Side-chain substitutions in a minibinder against a lipocalin-domain protein

The target was a lipocalin/cytosolic fatty-acid binding domain-containing protein from Bdellovibrionota.

Target sequence: MRSLILLAMIAFASCAQADIHDRLPTADHVEINRYIGKWYAVTSLPQFFTRKCLGQTAEYGIKDSKTITVLNTCLKKKGKTTTIEGQAVIKNFDTNAELEVTFNNFFTRLFKVKGEYVIVKIDTDYKTVMVASSNRKSLWIMSRTPSIDADVLKDYVAYAEELGFDSHQFINSQF

Starting binder sequence: SHKEFAEDLIDELRRRLKEAFPDDPEDDEDEDFQTSLAGFLHMSREVLEAHKGDDPADLKERVLAFVEVFIKHRKKKKQ

Structure prediction before any mutation:
Amino acid sequence: MRSLILLAMIAFASCAQADIHDRLPTADHVEINRYIGKWYAVTSLPQFFTRKCLGQTAEYGIKDSKTITVLNTCLKKKGKTTTIEGQAVIKNFDTNAELEVTFNNFFTRLFKVKGEYVIVKIDTDYKTVMVASSNRKSLWIMSRTPSIDADVLKDYVAYAEELGFDSHQFINSQF
Amino acid sequence: SHKEFAEDLIDELRRRLKEAFPDDPEDDEDEDFQTSLAGFLHMSREVLEAHKGDDPADLKERVLAFVEVFIKHRKKKKQ
Repeated sequence: MRSLILLAMIAFASCAQADIHDRLPTADHVEINRYIGKWYAVTSLPQFFTRKCLGQTAEYGIKDSKTITVLNTCLKKKGKTTTIEGQAVIKNFDTNAELEVTFNNFFTRLFKVKGEYVIVKIDTDYKTVMVASSNRKSLWIMSRTPSIDADVLKDYVAYAEELGFDSHQFINSQF
Repeated sequence: SHKEFAEDLIDELRRRLKEAFPDDPEDDEDEDFQTSLAGFLHMSREVLEAHKGDDPADLKERVLAFVEVFIKHRKKKKQ
């Protein structure tokens, strides 16, 4: 049932804002038209609502000049998937790297949750990206493909550690 | 302490959920329902942590209102 995993995406937003102490660095400038499309989360911090997903993907589209659409998918056993839809609003047009995500579900309306979405690092060819929250409770390293070059992943993980993330807590997707 | 207040309130939410949804083998096998219960309690805990500086009585009233809305939503969905 699709509604189960809709609930799984909510907690990310509230937790991210509770302990904001230091801002994360961002990519200098993100070209949104190049950021759109599908991303595979090859490595991430476990989140309460997605911790049981074998893998996660995000698919982004254009809604308007300041808003992108979000379709997040949780891959489960036996080829089953669940999805949640939402949108992300660009908060800083100088970089396009600071967004605020909301999801279309019951919990978002009840708890009034919004997710901080910071693009901290992206390749010049837009094949690999790291997204995180300022409180260091969420992180995804995402690729255009289900797998990623080991040296590229190593560089992204090293940067995450520089920013205060504990890479021992990271989980790898099983695509 | 806020920690003791939050834990007592989460326990009260569990009691209200158990009363509203007594043990039912069909519910135990319903992955959507079980995820919703766990999700509600998790989100309630996050709200309590995020608002630990607020007036405890107001925060308690708000969170107890959330559980009633959640219960009504789930009962409507089960029908």

Nothing was measured in a laboratory: every structure and outcome was a computed prediction.

Round 1. Per the model, p.Val47Tyr in binder helix 2 probably enhanced recognition of the target by a large margin. Both side chains rested against target Phe111, so the gain may have come from an aromatic ring covering that phenylalanine more fully than the short valine could. The variant became the parent sequence.

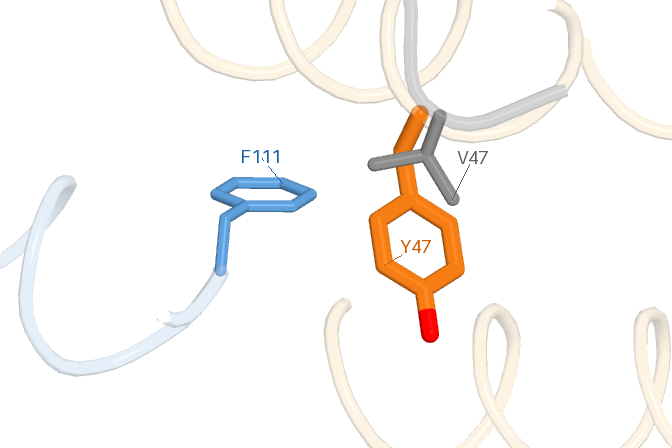
The binder's p.Val47Tyr beside target Phe111, with the old side chain in gray, the new one in orange and the target residue in blue. These views use one predicted model apiece and draw its polar contacts as dashes; the discussion ignores those that don't recur across predictions.

Round 2. Under p.Gly39Tyr in helix 2, the predicted interface became neither stronger nor weaker. Glycine had only grazed target Phe48, Phe49 and Phe107, whereas tyrosine packed against all three. The binder also shifted, which may have offset the added contact. The parent sequence was retained.

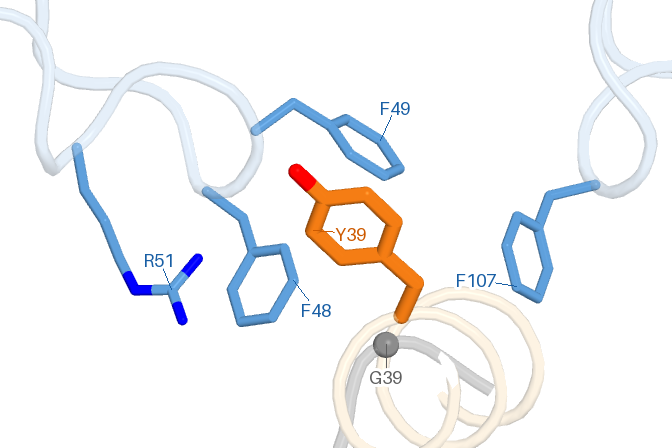
The p.Gly39Tyr site with target Phe48, Phe49, Arg51 and Phe107.

Round 3. With p.Met43Glu in helix 2, the target was predicted to be held far more weakly. Glutamate met the same target residues as methionine: Phe49, Phe107 and Phe111. Burying a carboxylate among these nonpolar rings probably cost it hydration without offering a polar partner. The substitution was discarded.

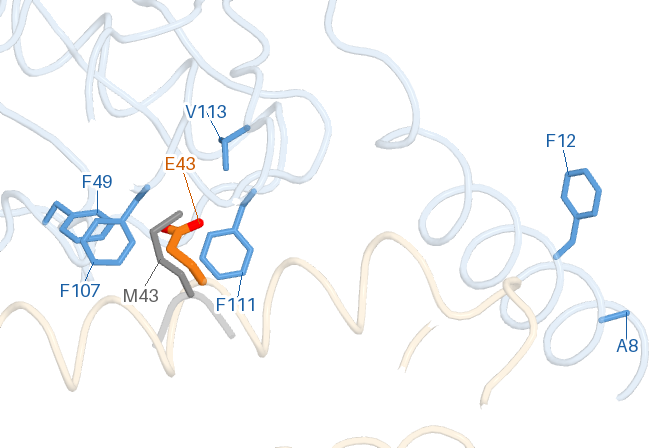
The p.Met43Glu site with target residues including Phe49, Phe107, Phe111 and Val113.

Round 4. According to the model, the loop substitution p.Asp30Leu probably impaired recognition severely. Aspartate had made no lasting target contact, and the leucine variant could not be placed on the target with confidence. Contacts did not explain the loss, although aspartate may have supported the loop's shape. It was retained.

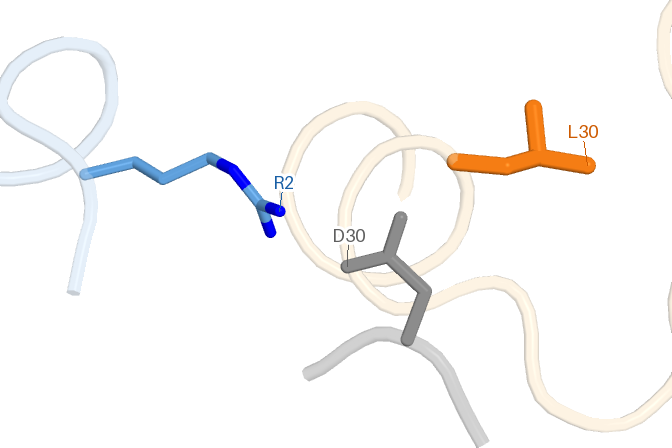
The p.Asp30Leu variant laid onto the parent's pose, with target Arg2.

Round 5. Under p.Ala38Leu in helix 2, the computed interface kept about the same strength. Alanine had brushed target Phe48, and leucine reached target Arg51 as well, but both contacts were glancing. The extra bulk apparently found little to cover and was not carried forward.

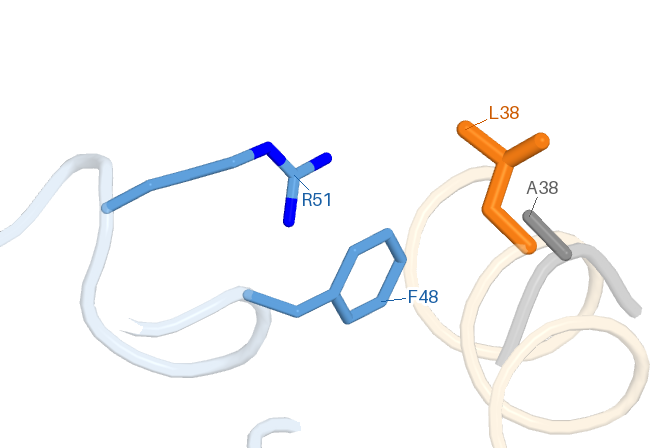
The p.Ala38Leu site with target Phe48 and Arg51.

Round 6. With p.Phe66Lys in helix 3, the target was expected to be held more tightly. Lysine preserved the packing against target Leu110 and Phe111 and added a hydrogen bond to the Leu110 backbone. Binder Ser44 also settled against Phe111. Lysine plausibly suited the site because its hydrocarbon stem could pack while its amino group reached a backbone carbonyl. The substitution joined the parent sequence.

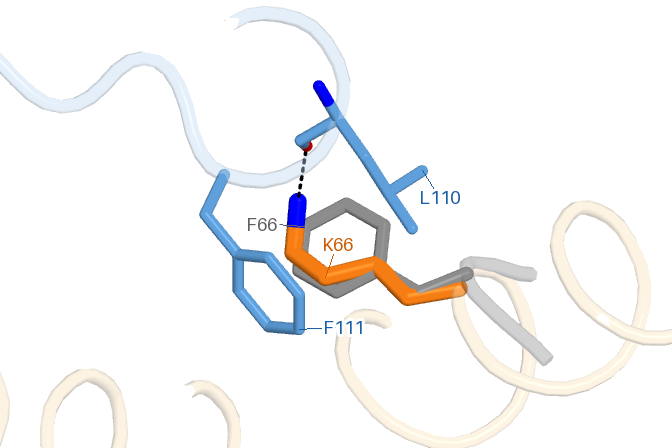
The p.Phe66Lys site with target Leu110 and Phe111.

Round 7. Per the model, the loop substitution p.Phe33Pro probably enhanced recognition. Phenylalanine had lacked a steady partner, whereas proline lay against target Phe49 in a shifted pose. Binder Asp27 gained a salt bridge to target Arg51, and binder Glu29 and Gln34 met target Lys52 and Phe49, respectively, while binder Ser44 drew back from target Phe111. Proline's restricted backbone may have set the loop in a shape that fitted this surface. The variant became the parent sequence.

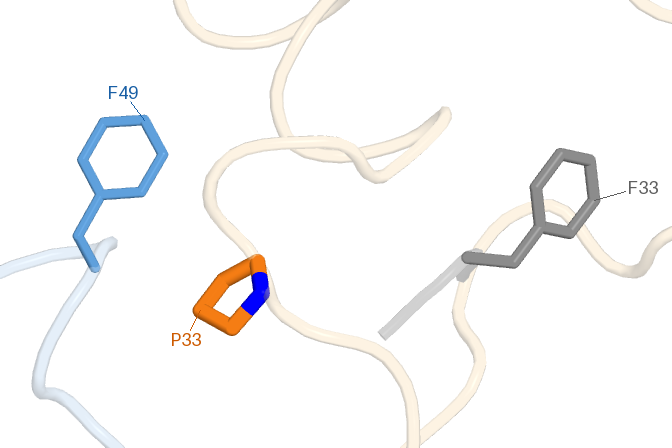
The p.Phe33Pro site with target Phe49, the old binder laid onto the new pose.

Round 8. Under the loop substitution p.Asp54Glu, the modelled interface became neither stronger nor weaker. Neither acid engaged the target consistently, so lengthening the side chain presumably altered little. The parent sequence stood.

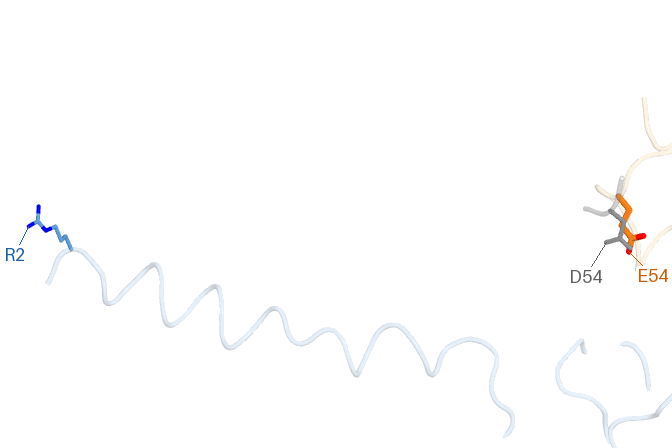
The p.Asp54Glu site with target Arg2.

Round 9. With p.Phe40Tyr in helix 2, the target was predicted to be held about as tightly. Either ring packed against target Phe107, Leu110 and Phe111, and the hydroxyl brought no evident benefit. Binder Asp30 gained a salt bridge to target Lys80, while binder Glu29 lost touch with target Lys52. The substitution was not kept.

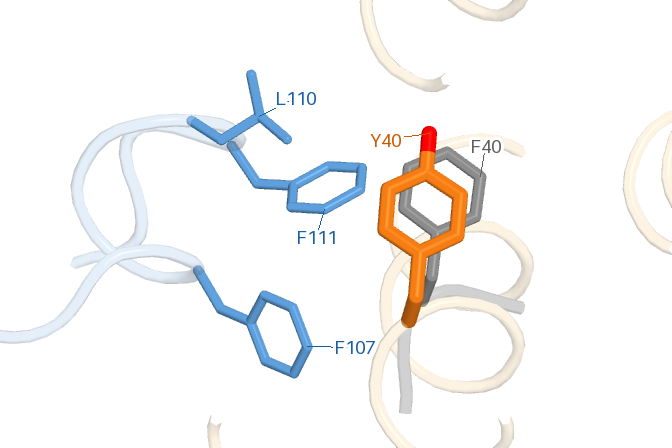
The p.Phe40Tyr site with target Phe107, Leu110 and Phe111.

Round 10. In the model, p.His42Leu in helix 2 probably left recognition intact. Leucine took over histidine's contacts with target Phe48 and Phe49, suggesting that the imidazole's polarity was dispensable. Binder Ala38 and Ser44 gained packing against target Phe48 and Phe111, respectively, without a net advantage. Histidine was retained.

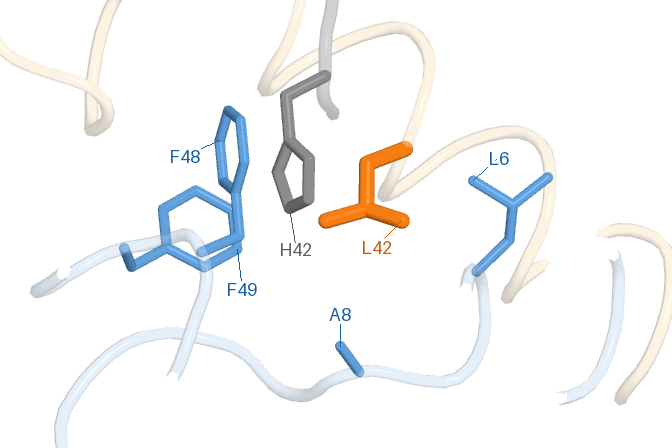
The p.His42Leu site with target Leu6, Ala8, Phe48 and Phe49.

Round 11. Under the loop substitution p.Ser36Asp, the predicted strength of the interface hardly moved. Both residues merely skimmed target Phe107, so the new charge probably escaped burial. Binder Glu29 and Gln34 lost their respective contacts with target Lys52 and Phe49 at no apparent cost. The parent sequence was unchanged.

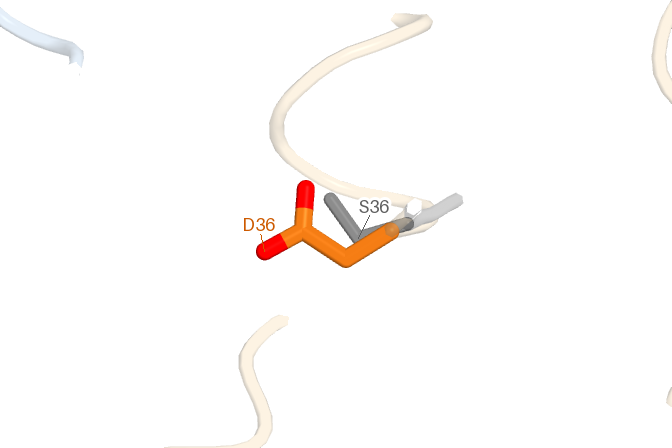
The p.Ser36Asp site, with no target residue near enough to be drawn.

Round 12. With p.Gln34Phe in the same loop, the target was expected to be held about equally tightly. Glutamine had packed against target Phe49 and Ile84 and hydrogen-bonded to target Asn105. Phenylalanine packed against all three and target Phe107, so broader contact may have balanced the lost bond. Glutamine stayed.

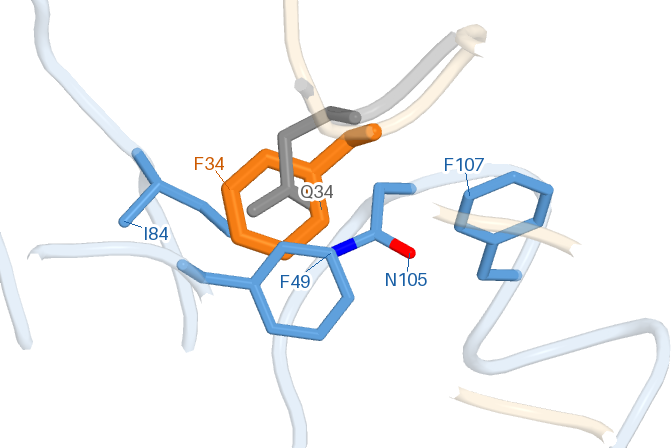
The p.Gln34Phe site with target Phe49, Ile84, Asn105 and Phe107.

Round 13. Per the model, p.His73Arg in helix 3 probably left recognition as it was. Arginine preserved the contact with target Phe106 but brought a positive charge close to target Arg109. Any repulsion was apparently small or compensated. The substitution was not adopted.

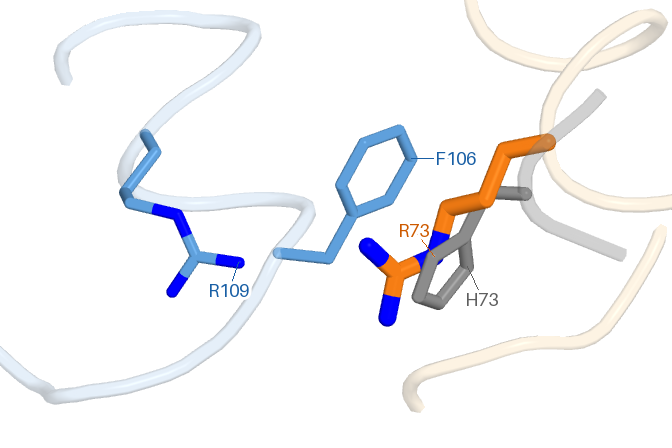
The p.His73Arg site with target Phe106 and Arg109.

Round 14. Under p.Ala38Gly in helix 2, the computed interface became neither stronger nor weaker. Glycine, like alanine, only brushed target Phe48. Together with the leucine of round 5, this suggested a peripheral position where size mattered little. Alanine was retained.

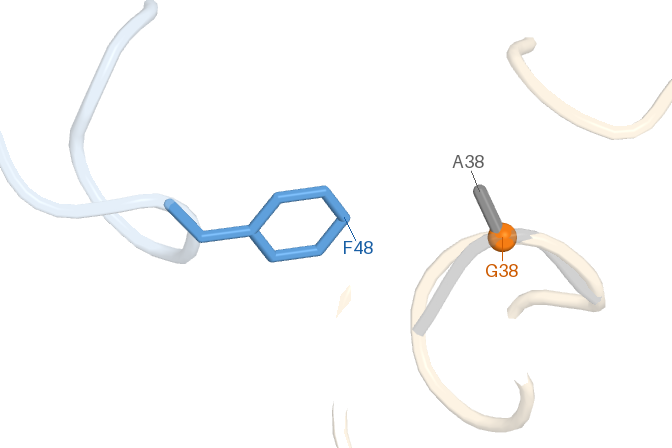
The p.Ala38Gly site with target Phe48.

Round 15. With p.Phe40Ile in helix 2, the modelled hold on the target stayed about the same. Isoleucine still met target Phe107 and Phe111 but no longer Leu110. Binder Gln34 gained packing against target Asn105, while binder Glu29 and Val69 parted from target Lys52 and Phe106, respectively. Hydrophobic bulk seemed sufficient here, with or without a ring. The parent sequence stood.

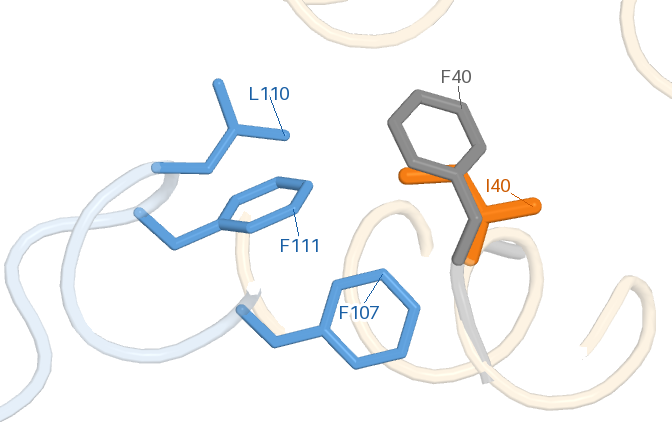
The p.Phe40Ile site with target Phe107, Leu110 and Phe111.

Round 16. According to the model, p.Ser44Leu in helix 2 probably left recognition intact. Leucine turned serine's faint contact with target Phe111 into packing, while binder Glu29 lost target Lys52. Several binder residues already surrounded Phe111, perhaps leaving little to gain. Serine stayed.

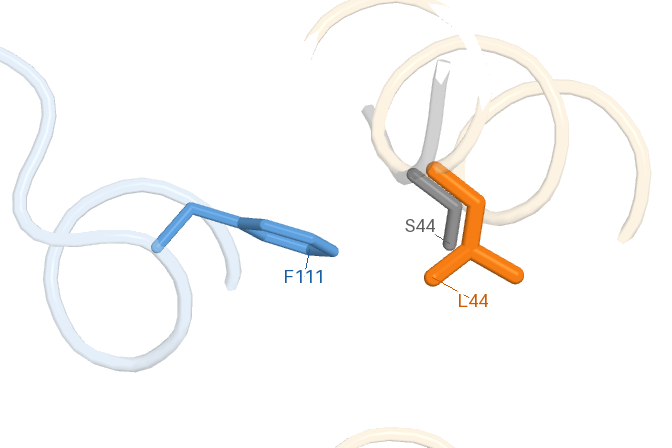
The p.Ser44Leu site with target Phe111.

Round 17. Under the loop substitution p.Glu29Ser, the predicted interface remained about as strong. Serine lay against target Lys52 as glutamate had, suggesting that this contact did not depend on a negative charge. The substitution was not carried forward.

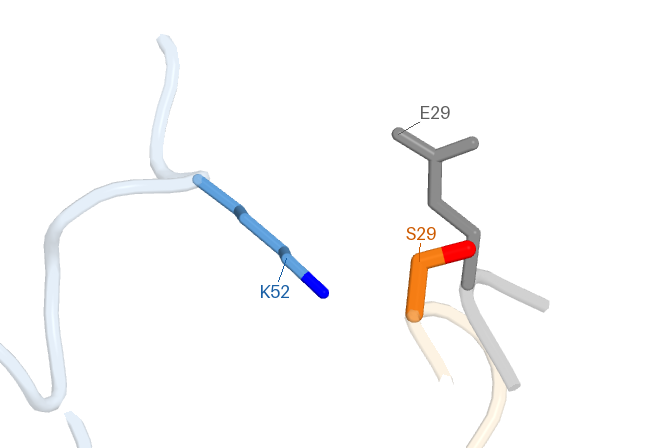
The p.Glu29Ser site with target Lys52.

Round 18. With p.Ala50Phe in helix 2, the target was expected to be held about as tightly as before. Alanine had rested against target Leu4, whereas phenylalanine found no stable partner, so that contact probably contributed little. The parent sequence was retained.

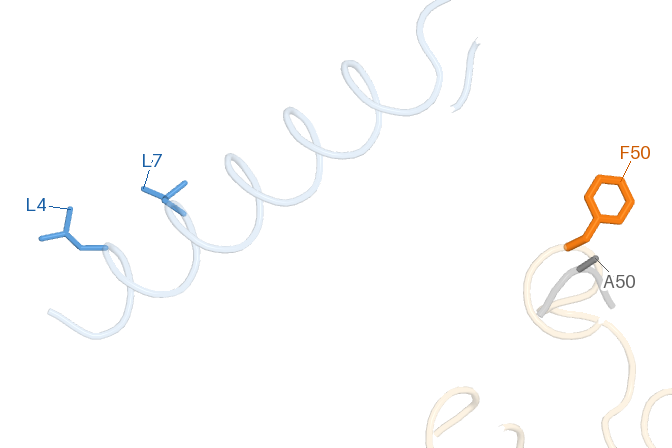
The p.Ala50Phe site with target Leu4 and Leu7.

The best design of the series carried p.Val47Tyr + p.Phe66Lys + p.Phe33Pro. It ranked far above the starting design, and its interface was predicted with confidence.

Final binder sequence: SHKEFAEDLIDELRRRLKEAFPDDPEDDEDEDPQTSLAGFLHMSREYLEAHKGDDPADLKERVLAKVEVFIKHRKKKKQ

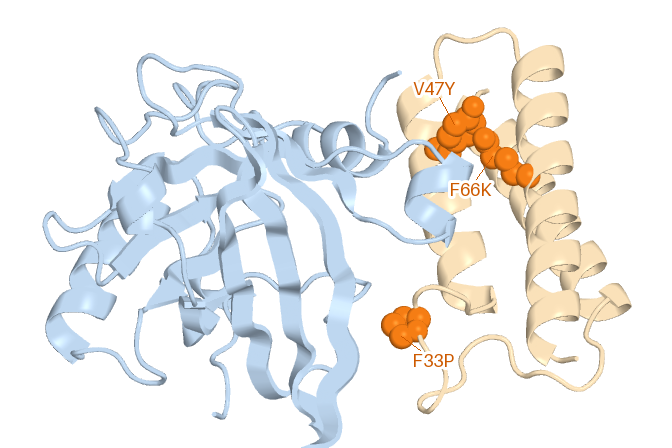
The whole final complex, with the target in pale blue, the binder in pale orange and the side chains of p.Val47Tyr + p.Phe66Lys + p.Phe33Pro as orange spheres.

The predictions favored a binder that covered two hydrophobic features of the target: the helical Phe106, Phe107, Leu110 and Phe111, and the loop pair Phe48 and Phe49. Binder Phe40, His42, Met43 and Tyr47 in helix 2 carried this interface with Lys66, Val69, Phe70 and His73 in helix 3. The preferred binder side chains were a large aromatic at 47, nonpolar methionine at 43 and, at 66, a long chain able both to pack and to donate a hydrogen bond. Proline was favored at 33, in a loop where binder Asp27 formed salt bridges with target Arg51 and Lys52, and binder Gln34 hydrogen-bonded to target Asn105.

Other binder positions allowed a choice: phenylalanine, tyrosine or isoleucine at 40, histidine or leucine at 42, and histidine or arginine at 73. Extra bulk at 34, 38, 39, 44 or 50 brought no predicted benefit, even where it added contacts. The changes to avoid, on these predictions, were an acid at 43, among the target's phenylalanines, and leucine in place of binder Asp30, although that aspartate had no steady target contact.